# Changing a minibinder against glutamate 5-kinase

The binder covers a surface of Bradyrhizobium glutamate 5-kinase made of a helix near the start of the chain, neighboring strands and a few loops. Leucines and tyrosines lie there among charged side chains. The binder, 63 residues long, meets this surface with two helices.

Target: MLAEDLQGDIAELLDDPDYGRKVVLRREVPGTYDETTGATAPATQLSNTTRGLLLGYRDSLVDGTLIKRGDRKCILRVKGMTMSPQETDLLDVFDKTGKVITDTYTVVSFKTGELGGVPYLYTLQVRK

Starting binder: EEEEERRRRLRIIYRLLKIIWKYFQKFMELLSKDGEGPAEAAKELVSMIKELLEIIEDAMDEE

Modelled complex:
């Protein structure tokens, strides 16, 4: 309930085209073996379209260890997502029209904000 | 346009501060409930506020 309210507040922020960008989080899922038929299904792609805000990291955090120059922080709109991020996921970032991919990043790390076990925010460290 | 980008970033910061204020008020309500709020819920709200403040700091440091 409290987490859902916060999801809504963050969605309100990121749905505004002045603040957020359309993004797609995606992951290739290998096909599963069907013991009954003896066949392996083709690989599929799991994806979620959402909104994200991209920021740079503070210079004090860029120390040459875990955060490199050029890494971006991306906060994701969680409301309506069916997928949670994982390392090595891909993140497509669209222009303000939502029609053209301007960048594709790889997810290096992520953090899940939760209230009562319910996610309200994903914070991604992304890299090209 | 650098001026427009700076203004947009300040508006993002302002919106995040309004969210922080809203949930700080909920934190104060938890502390006042029956004279005492649940410690676990209060800790989670503090952690959330810290996360939003870190996002604000990142937005400010680019300027």
């Amino acid at each position: 309930m409290l987490a859902e309210d916060l999801q809504g507040d963050i969605a309100e922020l990121l749905d505004d085209p002045d603040y957020g960008r359309k993004v797609v989080l995606r992951r290739e899922v290998p096909g599963t073996y069907d013991e009954t038929t003896g066949a392996t299904a083709p690989a599929t792609q799991l994806s979620n379209t959402t909104r994200g805000l991209l920021l740079g990291y503070r210079d004090s955090l860029v120390d040459g260890t875990l955060i490199k120059r050029g890494d971006r922080k991306c906060i994701l709109r969680v409301k309506g997502m069916t997928m949670s991020p994982q390392e090595t996921d891909l993140l497509d970032v669209f222009d303000k029209t939502g029609k053209v991919i301007t960048d594709t990043y790889t997810v290096v790390s992520f953090k899940t904000g939760e209230l009562g076990g319910v996610p309200y925010l994903y914070t991604l460290q992304v890299r090209k | 346009e650098e001026e427009e980008e700076r203004r947009r970033r300040l508006r993002i910061i302002y919106r995040l501060l309004k969210i922080i204020w809203k949930y700080f008020q909920k934190f104060m309500e938890l502390l006042s409930k029956d004279g005492e709020g649940p410690a676990e819920a209060a800790k989670e709200l503090v952690s959330m506020i810290k996360e939003l403040l870190e996002i604000i700091e990142d937005a400010m440091d680019e300027e």

All structures and binding effects here are computed, and however believable, none has been measured. Each mutant is built from and compared with the reference, the best design up to that point.

## E51K

In the binder's second helix, E51 forms a salt bridge with target K111 and a hydrogen bond with T123. What happens when its charge is reversed?

Result: The mutant is predicted to bind more weakly. K51 rests against target G113 and L121, but both polar links disappear. Trading an attraction to K111 for a like charge probably contributes.

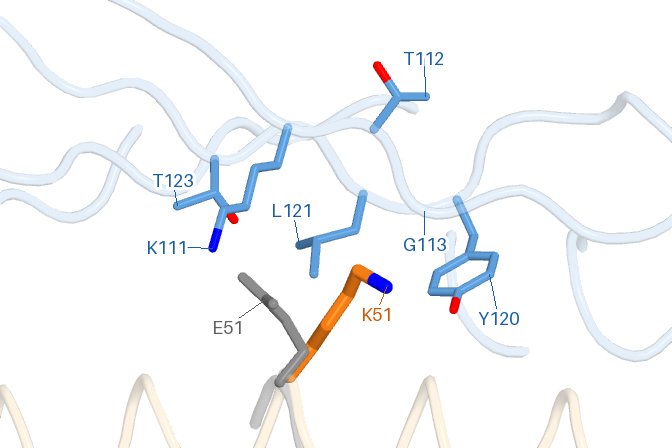
E51K near target K111, G113, L121 and T123, with the old side chain gray, the new one orange and target residues blue. Only one of the repeated predictions is pictured each time, with dashes for its possible hydrogen bonds; some don't hold up in repeat predictions, and the text doesn't count them.

## R9K

Binder R9, in the first helix, has no lasting contact with the target. Does lysine make a difference?

Result: Predicted binding is essentially unchanged, and the reference stays. K9 keeps the charge and likewise finds no partner.

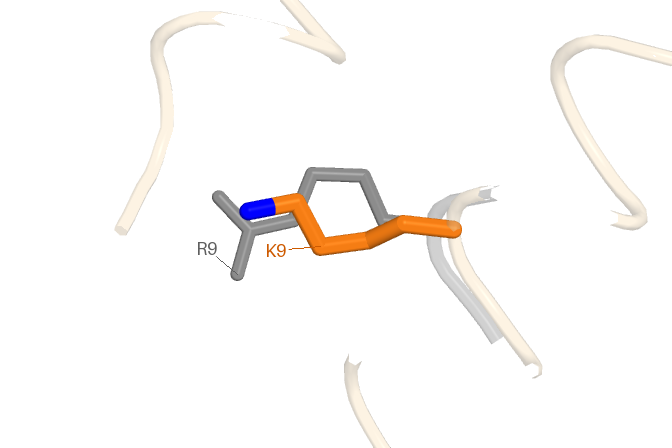
R9K, with no target residue near enough to be drawn.

## I12F, M48F and E51Q

Binder I12 lies against target Y19 and L53, M48 against L6 and Y120, and E51 links to K111 and T123. How do two aromatic rings and a neutral amide fare?

Result: This mutant outperforms the starting design in silico and becomes the reference. Both phenylalanines keep the old contacts, with F12 also reaching target L13 and F48 reaching I10. Q51 gives up its links to hydrogen-bond with target Y120 and touch L121. Fuller coverage of the hydrophobic surface is a plausible reason, though no single change can be credited.

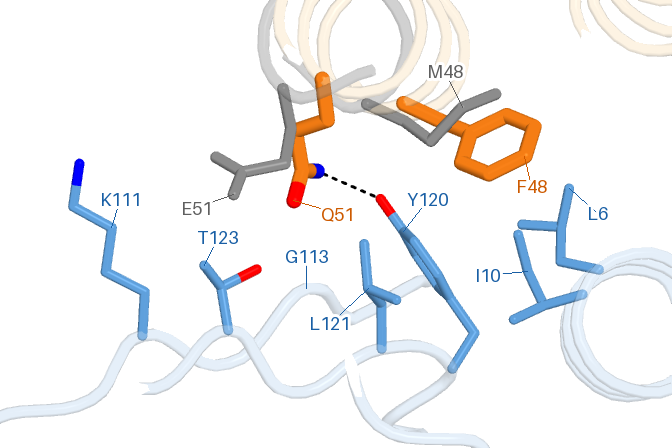
E51Q and M48F among target L6, I10, K111, Y120, L121 and T123.

## R15Y

Binder R15, in the first helix, lies along target L13 and Y19 and forms a salt bridge with D16. What does tyrosine do here?

Result: Weaker binding is predicted. Y15 retains only the contact with target L13, which binder L16 now loses. Arginine probably suits the spot because its stem covers nonpolar surface while its tip reaches an acid.

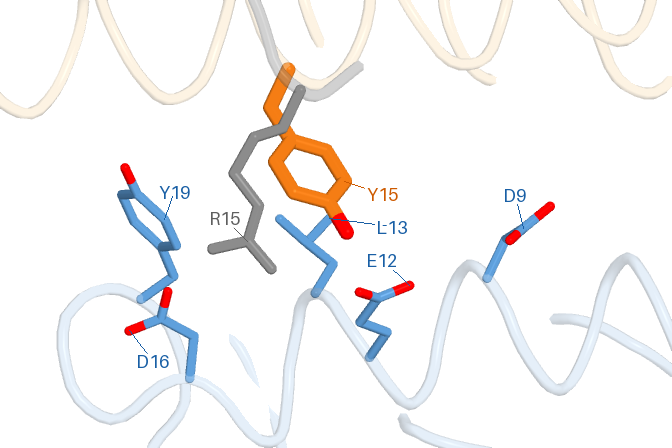
R15Y beside target L13, D16 and Y19.

## L52Y

Binder L52, in the second helix, only grazes target I10. What follows from a larger side chain?

Result: The mutant underperforms badly in silico. No reliable binding arrangement emerges, so contacts cannot explain the drop. Tyrosine may be too bulky or polar for this position.

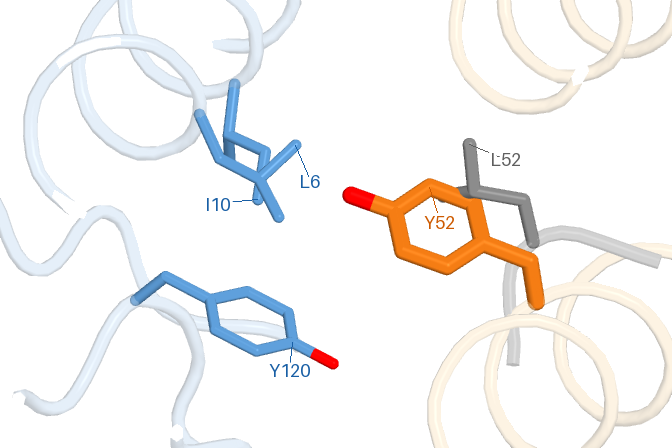
L52Y near target L6, I10 and Y120.

## R8K

Binder R8 rests against D18 and Y19 in a target loop. How does lysine compare?

Result: The two perform about equally in silico, so R8 stays. K8 touches target D18, forms a salt bridge with it and hydrogen-bonds to Y19 through its backbone. Either positive side chain seems to serve.

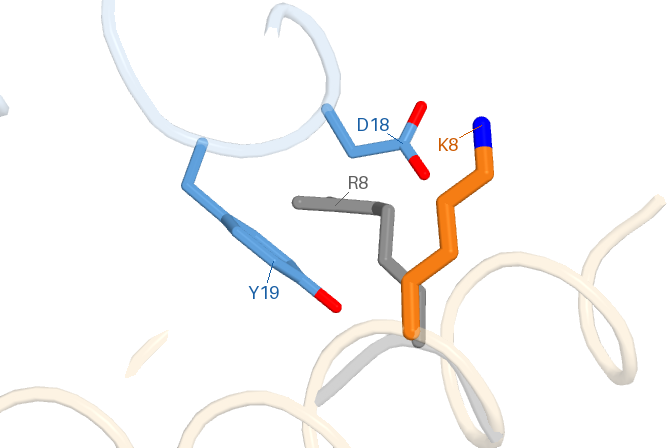
R8K beside target D18 and Y19.

## R8K, Y23N and E63N

Binder R8 touches target D18 and Y19, while the terminal E63 has no regular partner. Y23, in the first helix, covers target L2, D5, L6 and D9, hydrogen-bonding to D9 and the D5 backbone. What do these changes do together?

Result: The mutant is predicted to bind more weakly. N23 keeps only the hydrogen bond to target D9, and N63 remains unengaged. K8 pairs with target D18 but also approaches the positive K96. Since R8K alone was neutral, losing the tyrosine ring is the likeliest cause.

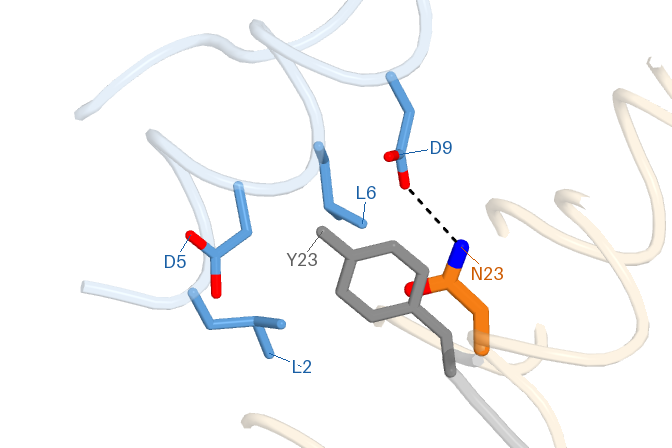
Y23N against target L2, D5, L6 and D9.

## E62Q

At the end of the second helix, binder E62 has no persistent target contact in the reference. Does removing its charge matter?

Result: Tighter binding is predicted, and this mutant becomes the reference. Q62 settles against target L55 and hydrogen-bonds to the G56 backbone. Unlike a charged glutamate, an amide can donate a hydrogen bond, and it probably sits more easily beside leucine.

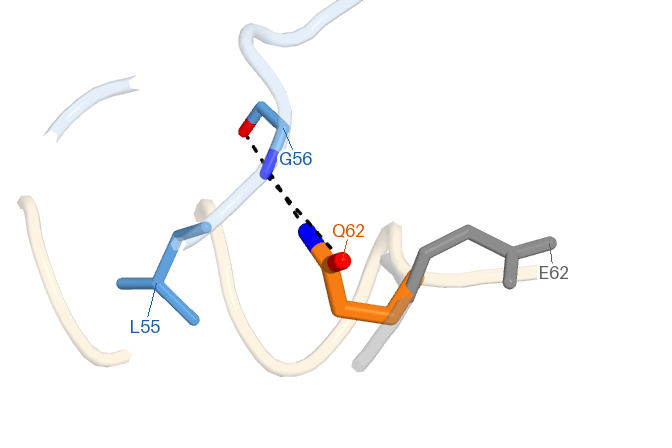
E62Q beside target L55 and G56.

## K22F

Binder K22, in the first helix, forms a salt bridge with target D9. What is the effect of phenylalanine?

Result: The mutant underperforms in silico. F22 finds no stable contact, and neighboring Y23 loses its packing against target D5. The acidic D9 appears to favor a positive partner.

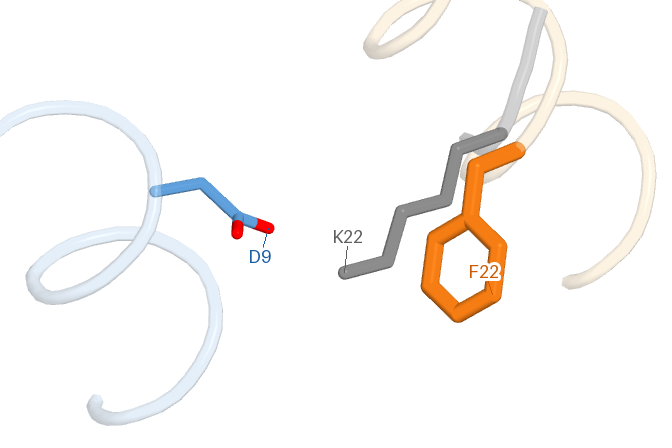
K22F near target D9.

## K22N, I55F and D58Y

Binder K22 pairs with target D9. In the second helix, I55 touches target I75, while D58 touches L55 and forms a salt bridge with K73. How does this combination fare?

Result: It is predicted to bind much more weakly. The binder shifts, with F55 spreading over target L13, L53, L55 and I75, and Y58 over Y19, L53 and L55. N22 makes no lasting contact, both salt bridges vanish, and binder F12 leaves target L53. The new rings may displace the first helix, so added contact need not mean a better fit.

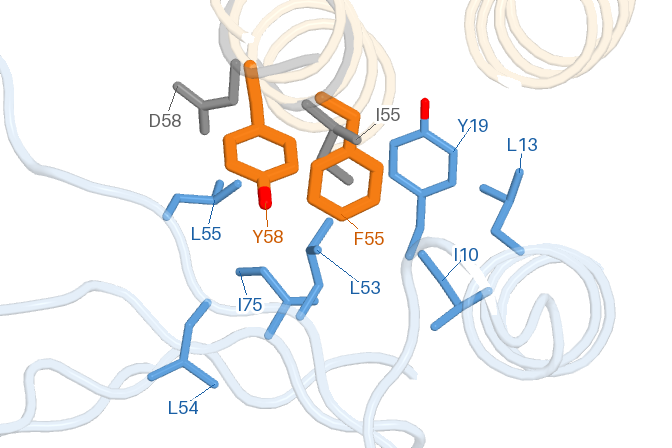
D58Y and I55F near target L13, Y19, L53, L55 and I75, with the old binder laid onto the new pose.

## L16Q, L45V and D58N

Binder L16 touches target L13, L45 touches L2, and D58 meets L55 and K73. What do two amides and a smaller hydrophobic residue bring?

Result: Predicted binding falls sharply, and the binder again moves. Q16 only brushes target L13, while V45 still reaches L2. N58 stays against target L55 without the K73 salt bridge. Losing both hydrophobic contact and a charge pair could be responsible, but their shares are unknown.

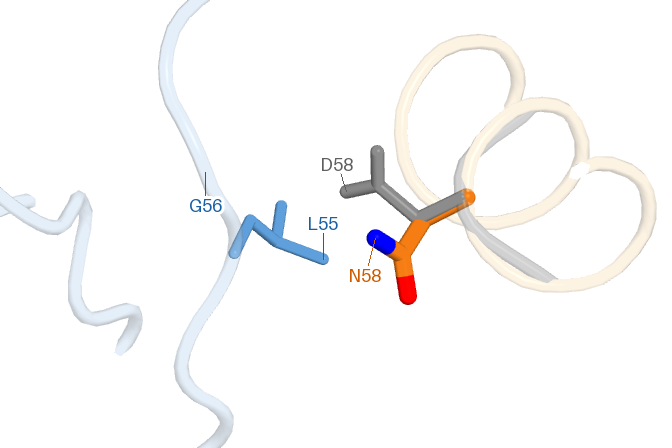
D58N near target L55 and G56, with the old binder laid onto the new pose.

## A59V

Binder A59, late in the second helix, makes no consistent target contact. What does valine do?

Result: The mutant outperforms the reference in silico and replaces it. V59 only lightly touches target Y19 and L55. Elsewhere, binder F12 gains target D16, I19 gains L13 and D61 pairs with R58, while binder R8 and R15 lose their packing against Y19. Valine may fill a small gap and reseat the binder, since its own contacts explain little.

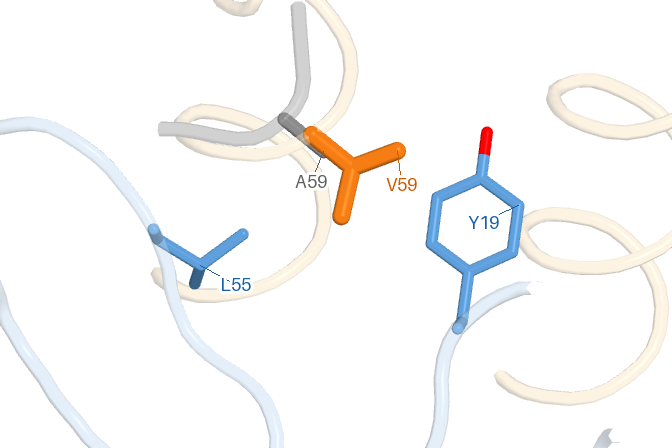
A59V near target Y19 and L55.

## R15Y with V59 present

Binder R15 now touches target L13, pairs with D16 and hydrogen-bonds to the E12 backbone. How does tyrosine fare in this setting?

Result: This mutant is predicted to bind more weakly. Y15 lies against target L13 and Y19 but makes neither polar link. As before, the ring seems a poor exchange for the salt bridge.

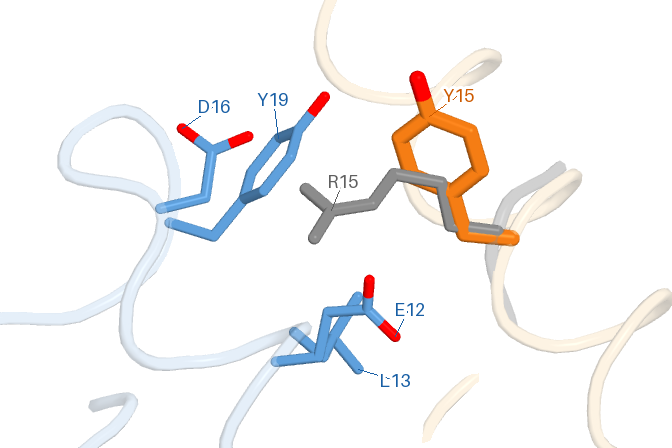
R15Y among target E12, L13, D16 and Y19.

## R8Y, R15N and L45M

Binder R8 pairs with target D18, R15 engages E12, L13 and D16, and L45 touches L2 and L115. What happens when all three change?

Result: In silico, the mutant underperforms. Y8 still touches target D18 and N15 touches L13, but both salt bridges are gone, and M45 has no regular partner. This fits the preference for arginine at binder position 15 without isolating it.

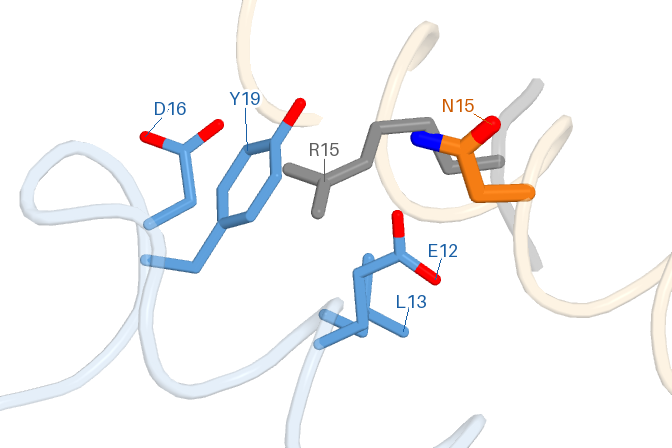
R15N near target E12, L13, D16 and Y19.

## R9K, F12D and D61A

Binder R9 skims target Y19, F12 contacts L13, D16, Y19 and L53, and D61 forms a salt bridge with R58. What is the combined effect?

Result: Far weaker binding is predicted. Binder D12 keeps only target Y19, A61 touches R58 without a charge pair, and K9 is unengaged. R9K was neutral earlier. Placing an acid among leucines and near target D16 is probably the main cost, though D61A may contribute.

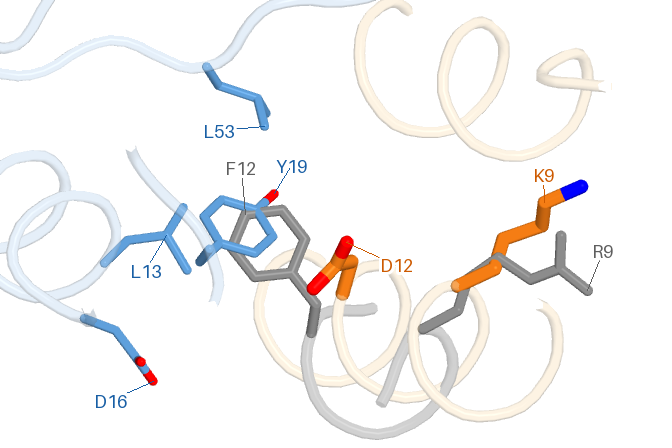
F12D and R9K near target L13, D16, Y19 and L53.

## R9Y, F12W and Q51K

Binder R9 skims target Y19, F12 contacts L13, D16, Y19 and L53, and Q51 hydrogen-bonds to Y120. How do larger rings and a lysine compare?

Result: The mutant underperforms in silico. W12 keeps the old contacts and adds a hydrogen bond to the target L13 backbone, while the Y9 backbone bonds to target Y19. K51 touches target L121 but loses the Y120 bond. Lysine is a suspect, having also fared poorly at this position alone, so tryptophan's effect remains unresolved.

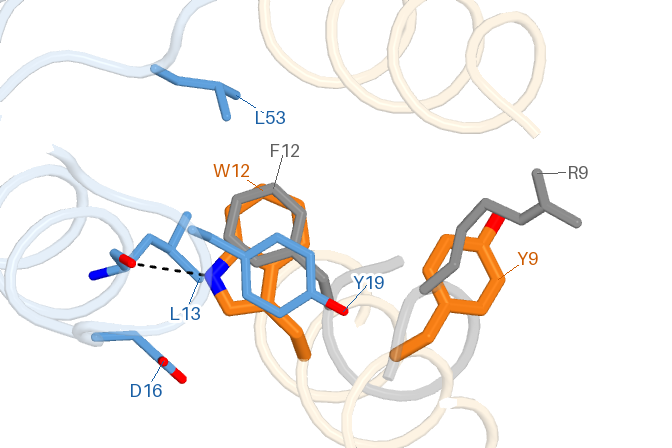
F12W and R9Y near target L13, D16, Y19 and L53.

## The final design

The best design carries I12F, M48F, E51Q, A59V and E62Q. It is predicted to bind far more tightly than the starting binder, with a confidently modelled interface.

Final binder: EEEEERRRRLRFIYRLLKIIWKYFQKFMELLSKDGEGPAEAAKELVSFIKQLLEIIEDVMDQE

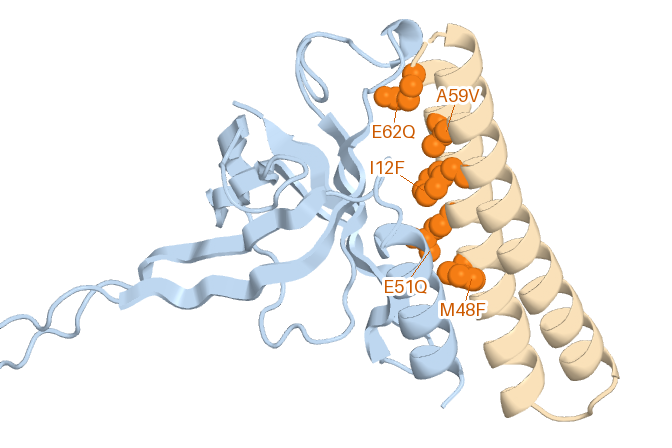
The final complex, with the target pale blue, the binder pale orange and side chains that differ from the start as orange spheres.

## What this target wants

The predictions favor a hydrophobic center. Binder F12 covers target L13, Y19 and L53, F48 covers L6, I10 and Y120, and Y23 combines packing with hydrogen bonds along the target helix. Binder L16, I19, L45 and I55 supply aliphatic support, with valine preferred over alanine at 59.

Around this center, they favor complementary charges: binder R15 for target D16, K22 for D9, and arginine or lysine at 8 for D18. Binder D58 and D61 answer target K73 and R58, although neither was changed alone. Glutamine suits binder position 62 and is part of the favored combination at 51.

The predictions argue against lysine at binder position 51, tyrosine at 52, and aromatic rings in place of R15 or K22. With less certainty, because the changes came in groups, they also disfavor an acid at 12, a small side chain at 23, and paired rings at 55 and 58.